Researcher: The target is bacterial 8-oxo-dGTP diphosphatase: MITVVAAIIRQDNTILLTRRKQGQWLAGYWEFPGSKLEDVETLQACLEREIHEELRLTVQAGDVVSTNIHTYDHATIRLVALETTIKEGSPVLTVHDDMAWVPVSRLLNYQLAPADIPVAQMLADR

The starting nanobody, numbered sequentially along its chain like the target, is: QVQLVESGGGLVQAGGSLTLSCVASGRISSDYLMGWFRQAPGKEREFVAAIRWGDGSTNYADSVKGRFTISRDDAKNTVYLQMNSLKPEETAVYYCAADGILGSGSYYRTDEYWGQGTQVTVSS

Predicted starting complex, target first:
């Protein structure tokens, strides 16, 4: 099983989405920022490291918001979304080409990467 | 296991149209993205268009929006790329591709499949 962590970074009633660059698979799709869990990392450590690398933010990972399991021929993927609090800084894009602070009710109006749709659905239904 | 076979490439004059087809053998999960990449001589392979198998949602590279249309036929297990108003710089080998999961800041390849490619040549 492969674990991927995703950050649910809130500002008031909005959540941060980031957009994939042109030239990549799924170019122009929006996603919650995140990363694959490395073998020796906790979920929190992975998320905090990745958000700092991708967005230049110091964050604190909180509670699990959702867990979604996807089974494919070669692997099972577990996507874990974590509540995430900004401790220091403002987002700076290093690997994405856009960002948006999106009201929870409008998350599904964005063209989300397929793995992120269940997370957005769960958040919107709360 | 999935095998992808492209067809429909060929020679066309600038401003012309072509339809590419990609037949998938094997099961296509609703979670799969299927799509097209292209590689011109001396350049890196680039994304062209994608469609999500389960809901038919589409995405296009900015350079082809309004001219190319991706679609699917579930019954034939086939993805199409309609290319209109073709330009000479769109001469490339076009590859069909499929992948099982994409998102959350980290692309993780689980069931990445590629076709052999089909040549498209646009003459001036």

Modeller: All structures and outcomes here are computed rather than measured, with each effect judged by comparing predicted interfaces.

Researcher: What does leucine in place of Tyr107 do in the binder's CDR3?

Modeller: The starting design has no reliable placement on the target, so Tyr107 has no clear partners. The mutant ranks worse. Its placement is also uncertain, and contacts cannot explain the loss.

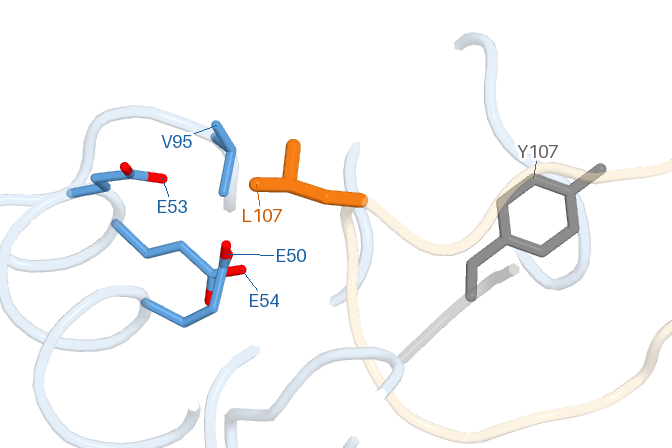
Leucine in place of Tyr107 near target Glu50, Glu53 and Glu54, with the old binder overlaid on the new pose, the old side chain gray, the new one orange and target residues blue. The close-ups each come from a single predicted structure, whose polar contacts are dashed; the description keeps to bonds found in a majority of the models.

Researcher: And arginine in place of Leu102, in the same loop?

Modeller: Leu102 has no dependable contacts either. This mutant comes out behind in the prediction, still without a settled pose, so the starting sequence remains the working design.

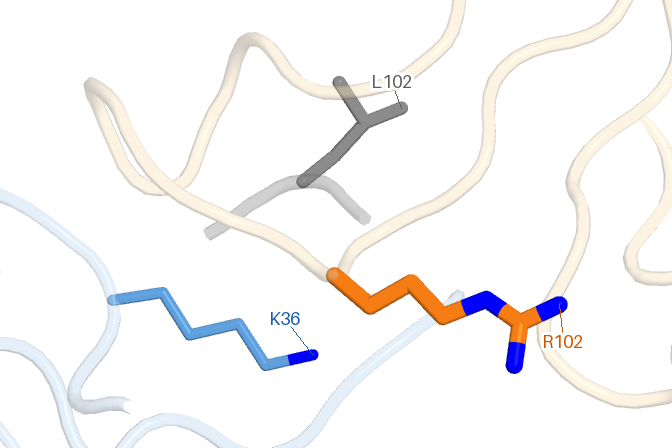
Arginine in place of Leu102 near target Lys36, with the old binder overlaid on the new pose.

Researcher: What about phenylalanine in place of Leu33 in CDR1, tyrosine in place of Arg52 in CDR2 and valine in place of Tyr108 in CDR3?

Modeller: None of the old residues can be placed with confidence. The mutant ranks better and becomes the working design. A defined pose appears, with Phe33 against target Trp25, Leu26, Tyr29 and Pro114, Tyr52 on that same proline, and Val108 against target Val4 and Ile77. These largely nonpolar surfaces plausibly suit the new side chains, though no single substitution can take the credit.

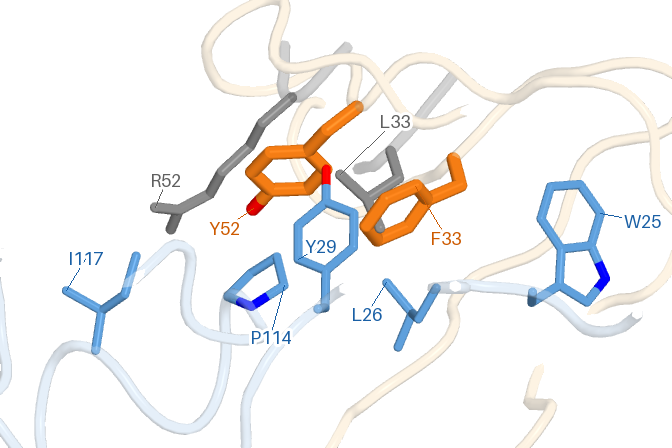
Phenylalanine in place of Leu33 and tyrosine in place of Arg52, with target Trp25, Leu26, Tyr29 and Pro114.

Researcher: Suppose we combine tryptophan in place of Tyr52, aspartate in place of Asn59 and leucine in place of Tyr107.

Modeller: In CDR2, Tyr52 rests on target Pro114, while Asn59 hydrogen-bonds to the backbone of target Ala27 and lies against Tyr29. Tyr107 only grazes target Arg20. The predicted loss is large, and the pose becomes unreliable. Added bulk or charge may disrupt the CDR2 contacts, but the effects cannot be separated.

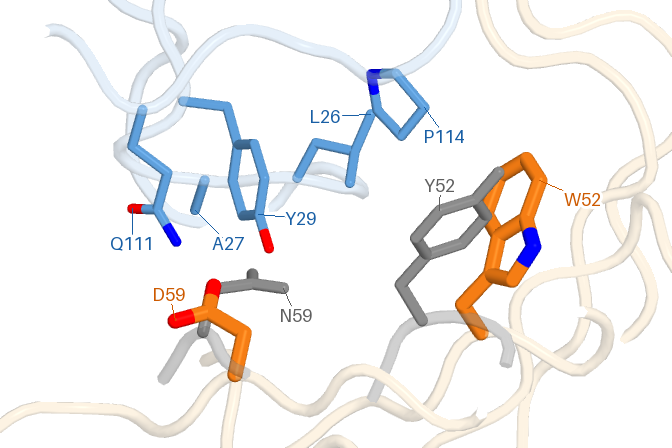
Aspartate in place of Asn59 and tryptophan in place of Tyr52, with target Ala27, Tyr29 and Pro114.

Researcher: How does glutamate in place of the binder's Asp31 fare?

Modeller: This CDR1 aspartate lies against target Tyr72. Predicted affinity rises, and the substitution is kept. Glutamate touches the same ring, while binder Leu102 gains contact with target Val4. The longer side chain may let the loops settle differently while preserving the charge.

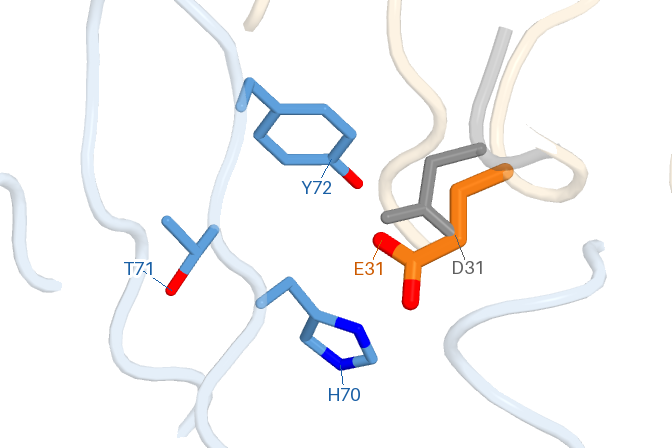
Glutamate in place of binder Asp31, with target His70, Thr71 and Tyr72.

Researcher: What happens with phenylalanine in place of Leu102 and histidine in place of Arg109?

Modeller: In CDR3, Leu102 sits against target Val4, His70, Ile77 and Ala115, and Arg109 just brushes target Trp25. The pair comes out ahead in the prediction and is carried forward. Phe102 keeps those partners and adds target Leu79, while His109 stays marginal. Binder Asn59 gains a hydrogen bond to the backbone of target Trp25, although Ser104 loses its backbone bonds to target Glu31 and Asp116, and Thr110 leaves target Ile77. Fuller occupation of a hydrophobic pocket is a plausible reason, but neither substitution is tested alone.

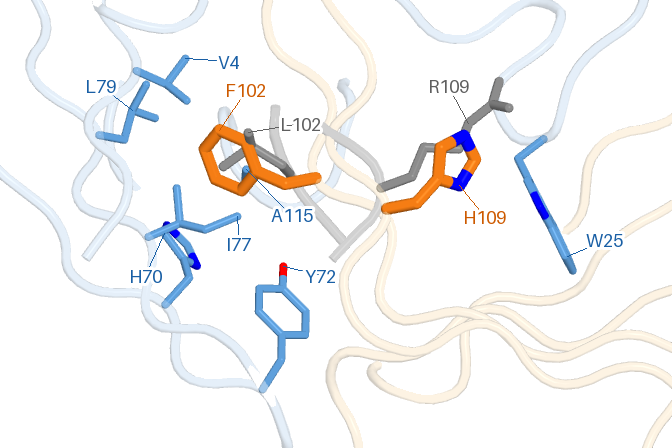
Phenylalanine in place of Leu102 and histidine in place of Arg109, with target Val4, Trp25, His70, Ile77 and Leu79.

Researcher: And aspartate in place of Tyr107?

Modeller: Tyr107 now hydrogen-bonds to target Arg20 and lies along that residue, Gln24 and Leu26. Predicted affinity falls. Aspartate forms a salt bridge with Arg20, which apparently does not make up for the ring's broader contact.

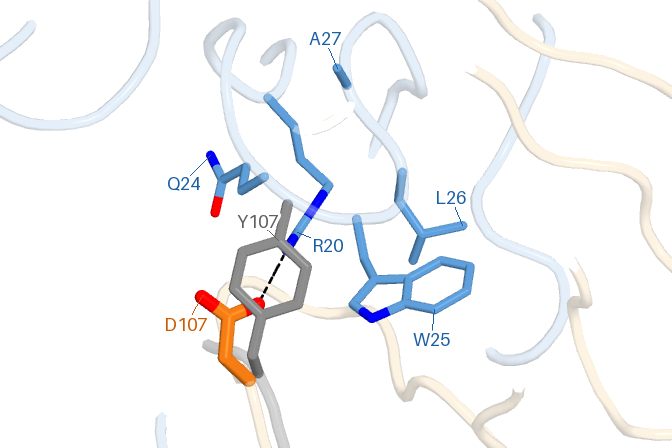
Aspartate in place of Tyr107, with target Arg20, Gln24 and Leu26.

Researcher: What about proline in place of Gly103 together with valine in place of Gly105?

Modeller: Both are in CDR3. Gly103 skims target Arg20, Leu26, Glu31, Ala113 and Ala115, and the Gly105 backbone hydrogen-bonds to target Glu31. The mutant ranks worse. Val105 keeps that bond, and Pro103 meets target Ala115 and makes a backbone bond to Arg20. Binder Val108 gains target Ile2 and Lys36, but binder Tyr32 loses its hydrogen bond to target Asp73. The loop may need glycine's flexibility more than extra contacts.

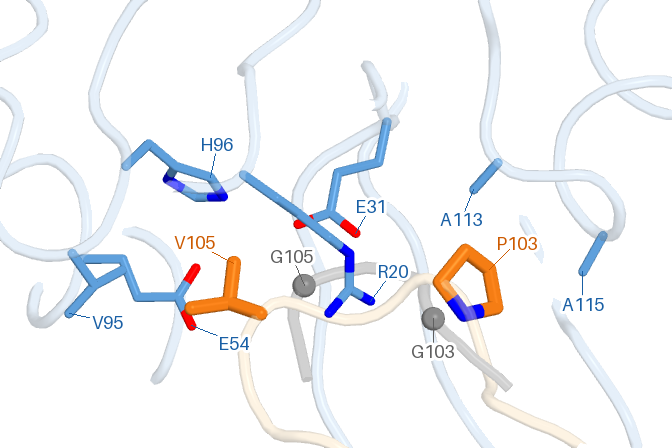
Proline in place of Gly103 and valine in place of Gly105, with target Arg20, Glu31 and Ala115.

Researcher: And valine in place of Gly105 by itself?

Modeller: Gly105 starts with the same backbone bond to target Glu31. The result is a predicted loss. Valine lacks that bond and scarcely reaches target Arg20 and Gln24. The binder's own Glu31 gains hydrogen bonds to target His70 and Tyr72, but Tyr32 loses its bond to target Asp73, Ile101 leaves target Trp25, and Phe102 leaves target Val4. A branched side chain here seems to shift the wider interface.

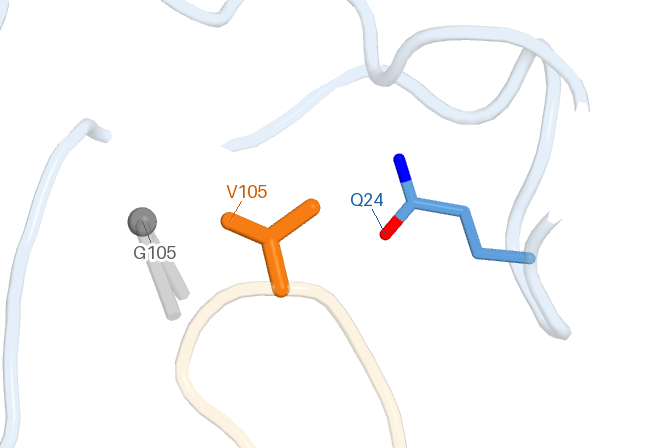
Valine in place of Gly105 near target Gln24, with the old binder overlaid on the new pose.

Researcher: What does tyrosine in place of neighbouring Ser106 do?

Modeller: The serine lightly touches target Arg20, Gly34, Ser35 and Lys36. Predicted affinity is essentially unchanged, so the working design keeps serine. Tyrosine lies against Ser35 and Lys36, a polar patch that perhaps offers a ring little reward.

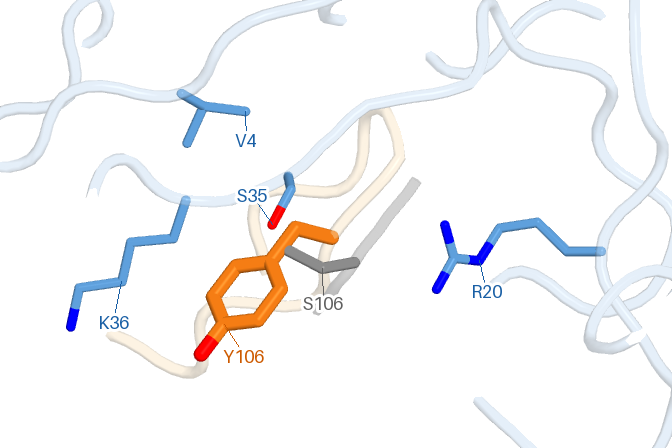
Tyrosine in place of Ser106, with target Arg20, Ser35 and Lys36.

Researcher: How about tryptophan in place of Ile101?

Modeller: This CDR3 isoleucine rests on target Trp25. The mutant comes out far behind in the prediction. The new ring meets target Arg20, Leu26 and Ala113 instead, and its backbone bonds to Tyr72. Binder Thr110 and Tyr113 gain contacts, but Tyr107 loses target Gln24 and Leu26, and Val108 loses target Ile77. The bulky indole probably displaces the rest of the loop.

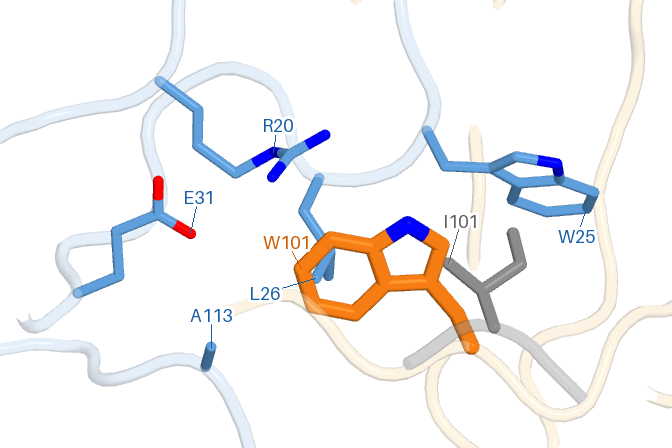
Tryptophan in place of Ile101, with target Arg20, Trp25, Leu26 and Ala113.

Researcher: And alanine in place of Asp99?

Modeller: Asp99, in CDR3, also lies against target Trp25. This is a predicted gain, and alanine joins the working design. It keeps that contact, while the binder's Gly105 backbone gains a hydrogen bond to target Arg20. A methyl group likely suits the ring better than a carboxylate, which is costly to remove from water.

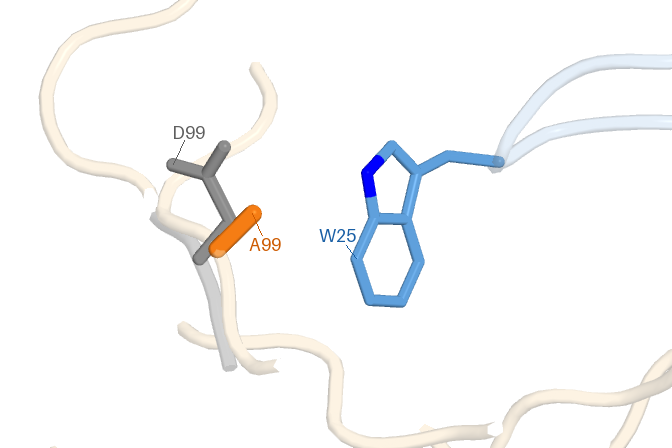
Alanine in place of Asp99, with target Trp25.

Researcher: What follows from glycine in place of Ala97, lysine in place of Gly103 and proline in place of Asp111, all in CDR3?

Modeller: Ala97 contacts target Trp25, and Gly103 skims target Leu26, Glu31, Ala113 and Asp116. Asp111 touches and hydrogen-bonds to target His74, close to the like-charged Asp73. The mutant ranks far worse and has no trustworthy pose. Lost contacts, crowding or a distorted backbone could each contribute.

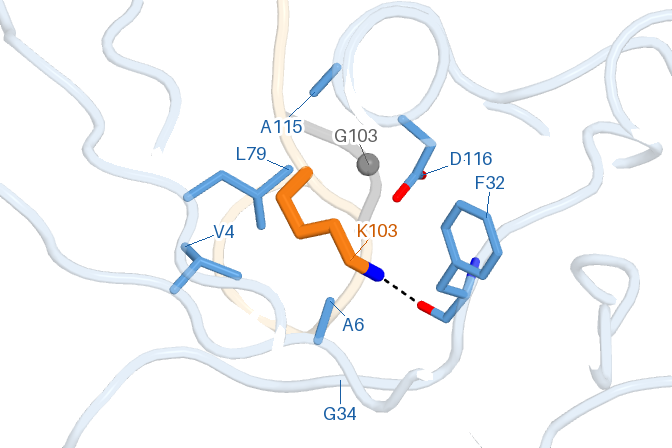
Lysine in place of Gly103, with target Leu79, Ala115 and Asp116.

Researcher: What about histidine in place of Thr58 with tyrosine in place of Gly103?

Modeller: Thr58, in CDR2, bonds through its backbone to target Gln111, and Gly103 has the same light contacts. Predicted affinity falls. His58 preserves the bond and Tyr103 reaches target Leu79 and Ala115, but binder Thr110 loses target Ala75. The ring may push the loop aside, though the histidine could also matter.

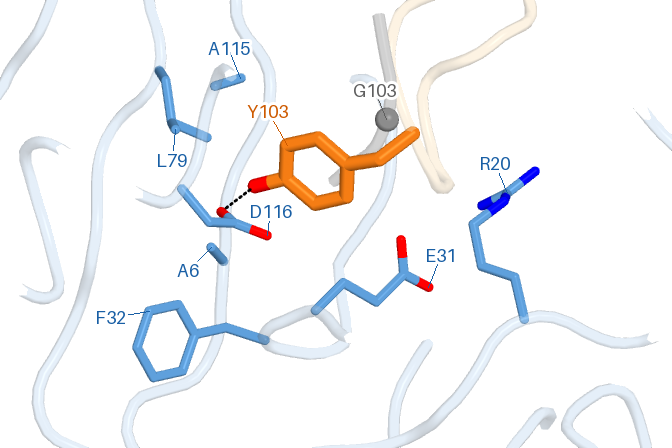
Tyrosine in place of Gly103, with target Glu31, Leu79 and Ala115.

Researcher: And glutamine in place of Gly103, alone?

Modeller: Glycine again only brushes target Leu26, Glu31, Ala113 and Asp116. The mutant ranks worse, even though glutamine lies against target Arg20 and Leu26 and hydrogen-bonds to target Glu31. The contacts do not explain this, but the backbone may favor a shape that glycine adopts more easily.

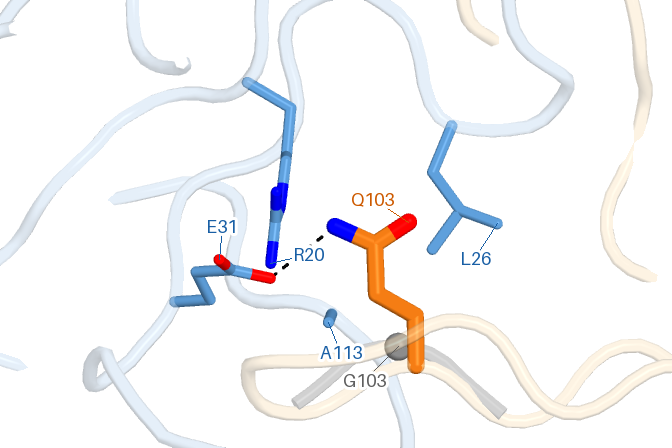
Glutamine in place of Gly103, with target Arg20, Leu26, Glu31 and Ala113.

Researcher: Which design is best overall?

Modeller: The working design carrying Glu31, Phe33, Tyr52, Ala99, Phe102, Val108 and His109 ranks far better than the start and has a confidently predicted interface: QVQLVESGGGLVQAGGSLTLSCVASGRISSEYFMGWFRQAPGKEREFVAAIYWGDGSTNYADSVKGRFTISRDDAKNTVYLQMNSLKPEETAVYYCAAAGIFGSGSYVHTDEYWGQGTQVTVSS

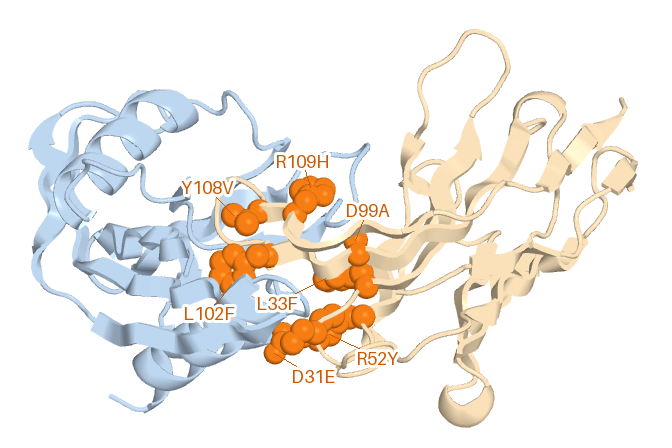
The final complex, with the target pale blue, the binder pale orange and side chains that differ from the start as orange spheres.

Researcher: What does this target want from a binder?

Modeller: The predictions favor nonpolar coverage of two patches. Around target Trp25, the binder supplies Phe33, framework Phe37 and Phe47, and the aliphatic Ala97, Ala99 and Ile101, with Tyr52 on nearby target Pro114. At target Val4, Ile77 and Leu79, it supplies aromatic Phe102, flanked by the smaller Val108. The residues at 33, 52, 102 and 108 arrive in combinations, so their individual worth is less certain.

Around these patches, the predictions favor glutamate at binder position 31 against target Tyr72, tyrosine at 107 against target Arg20, and glycine at 103 and 105, with Asn59 bonding to the target's backbone. They disfavor aspartate at 99 or 107, tryptophan at 101, and larger residues at those glycines, even when the replacement makes new contacts.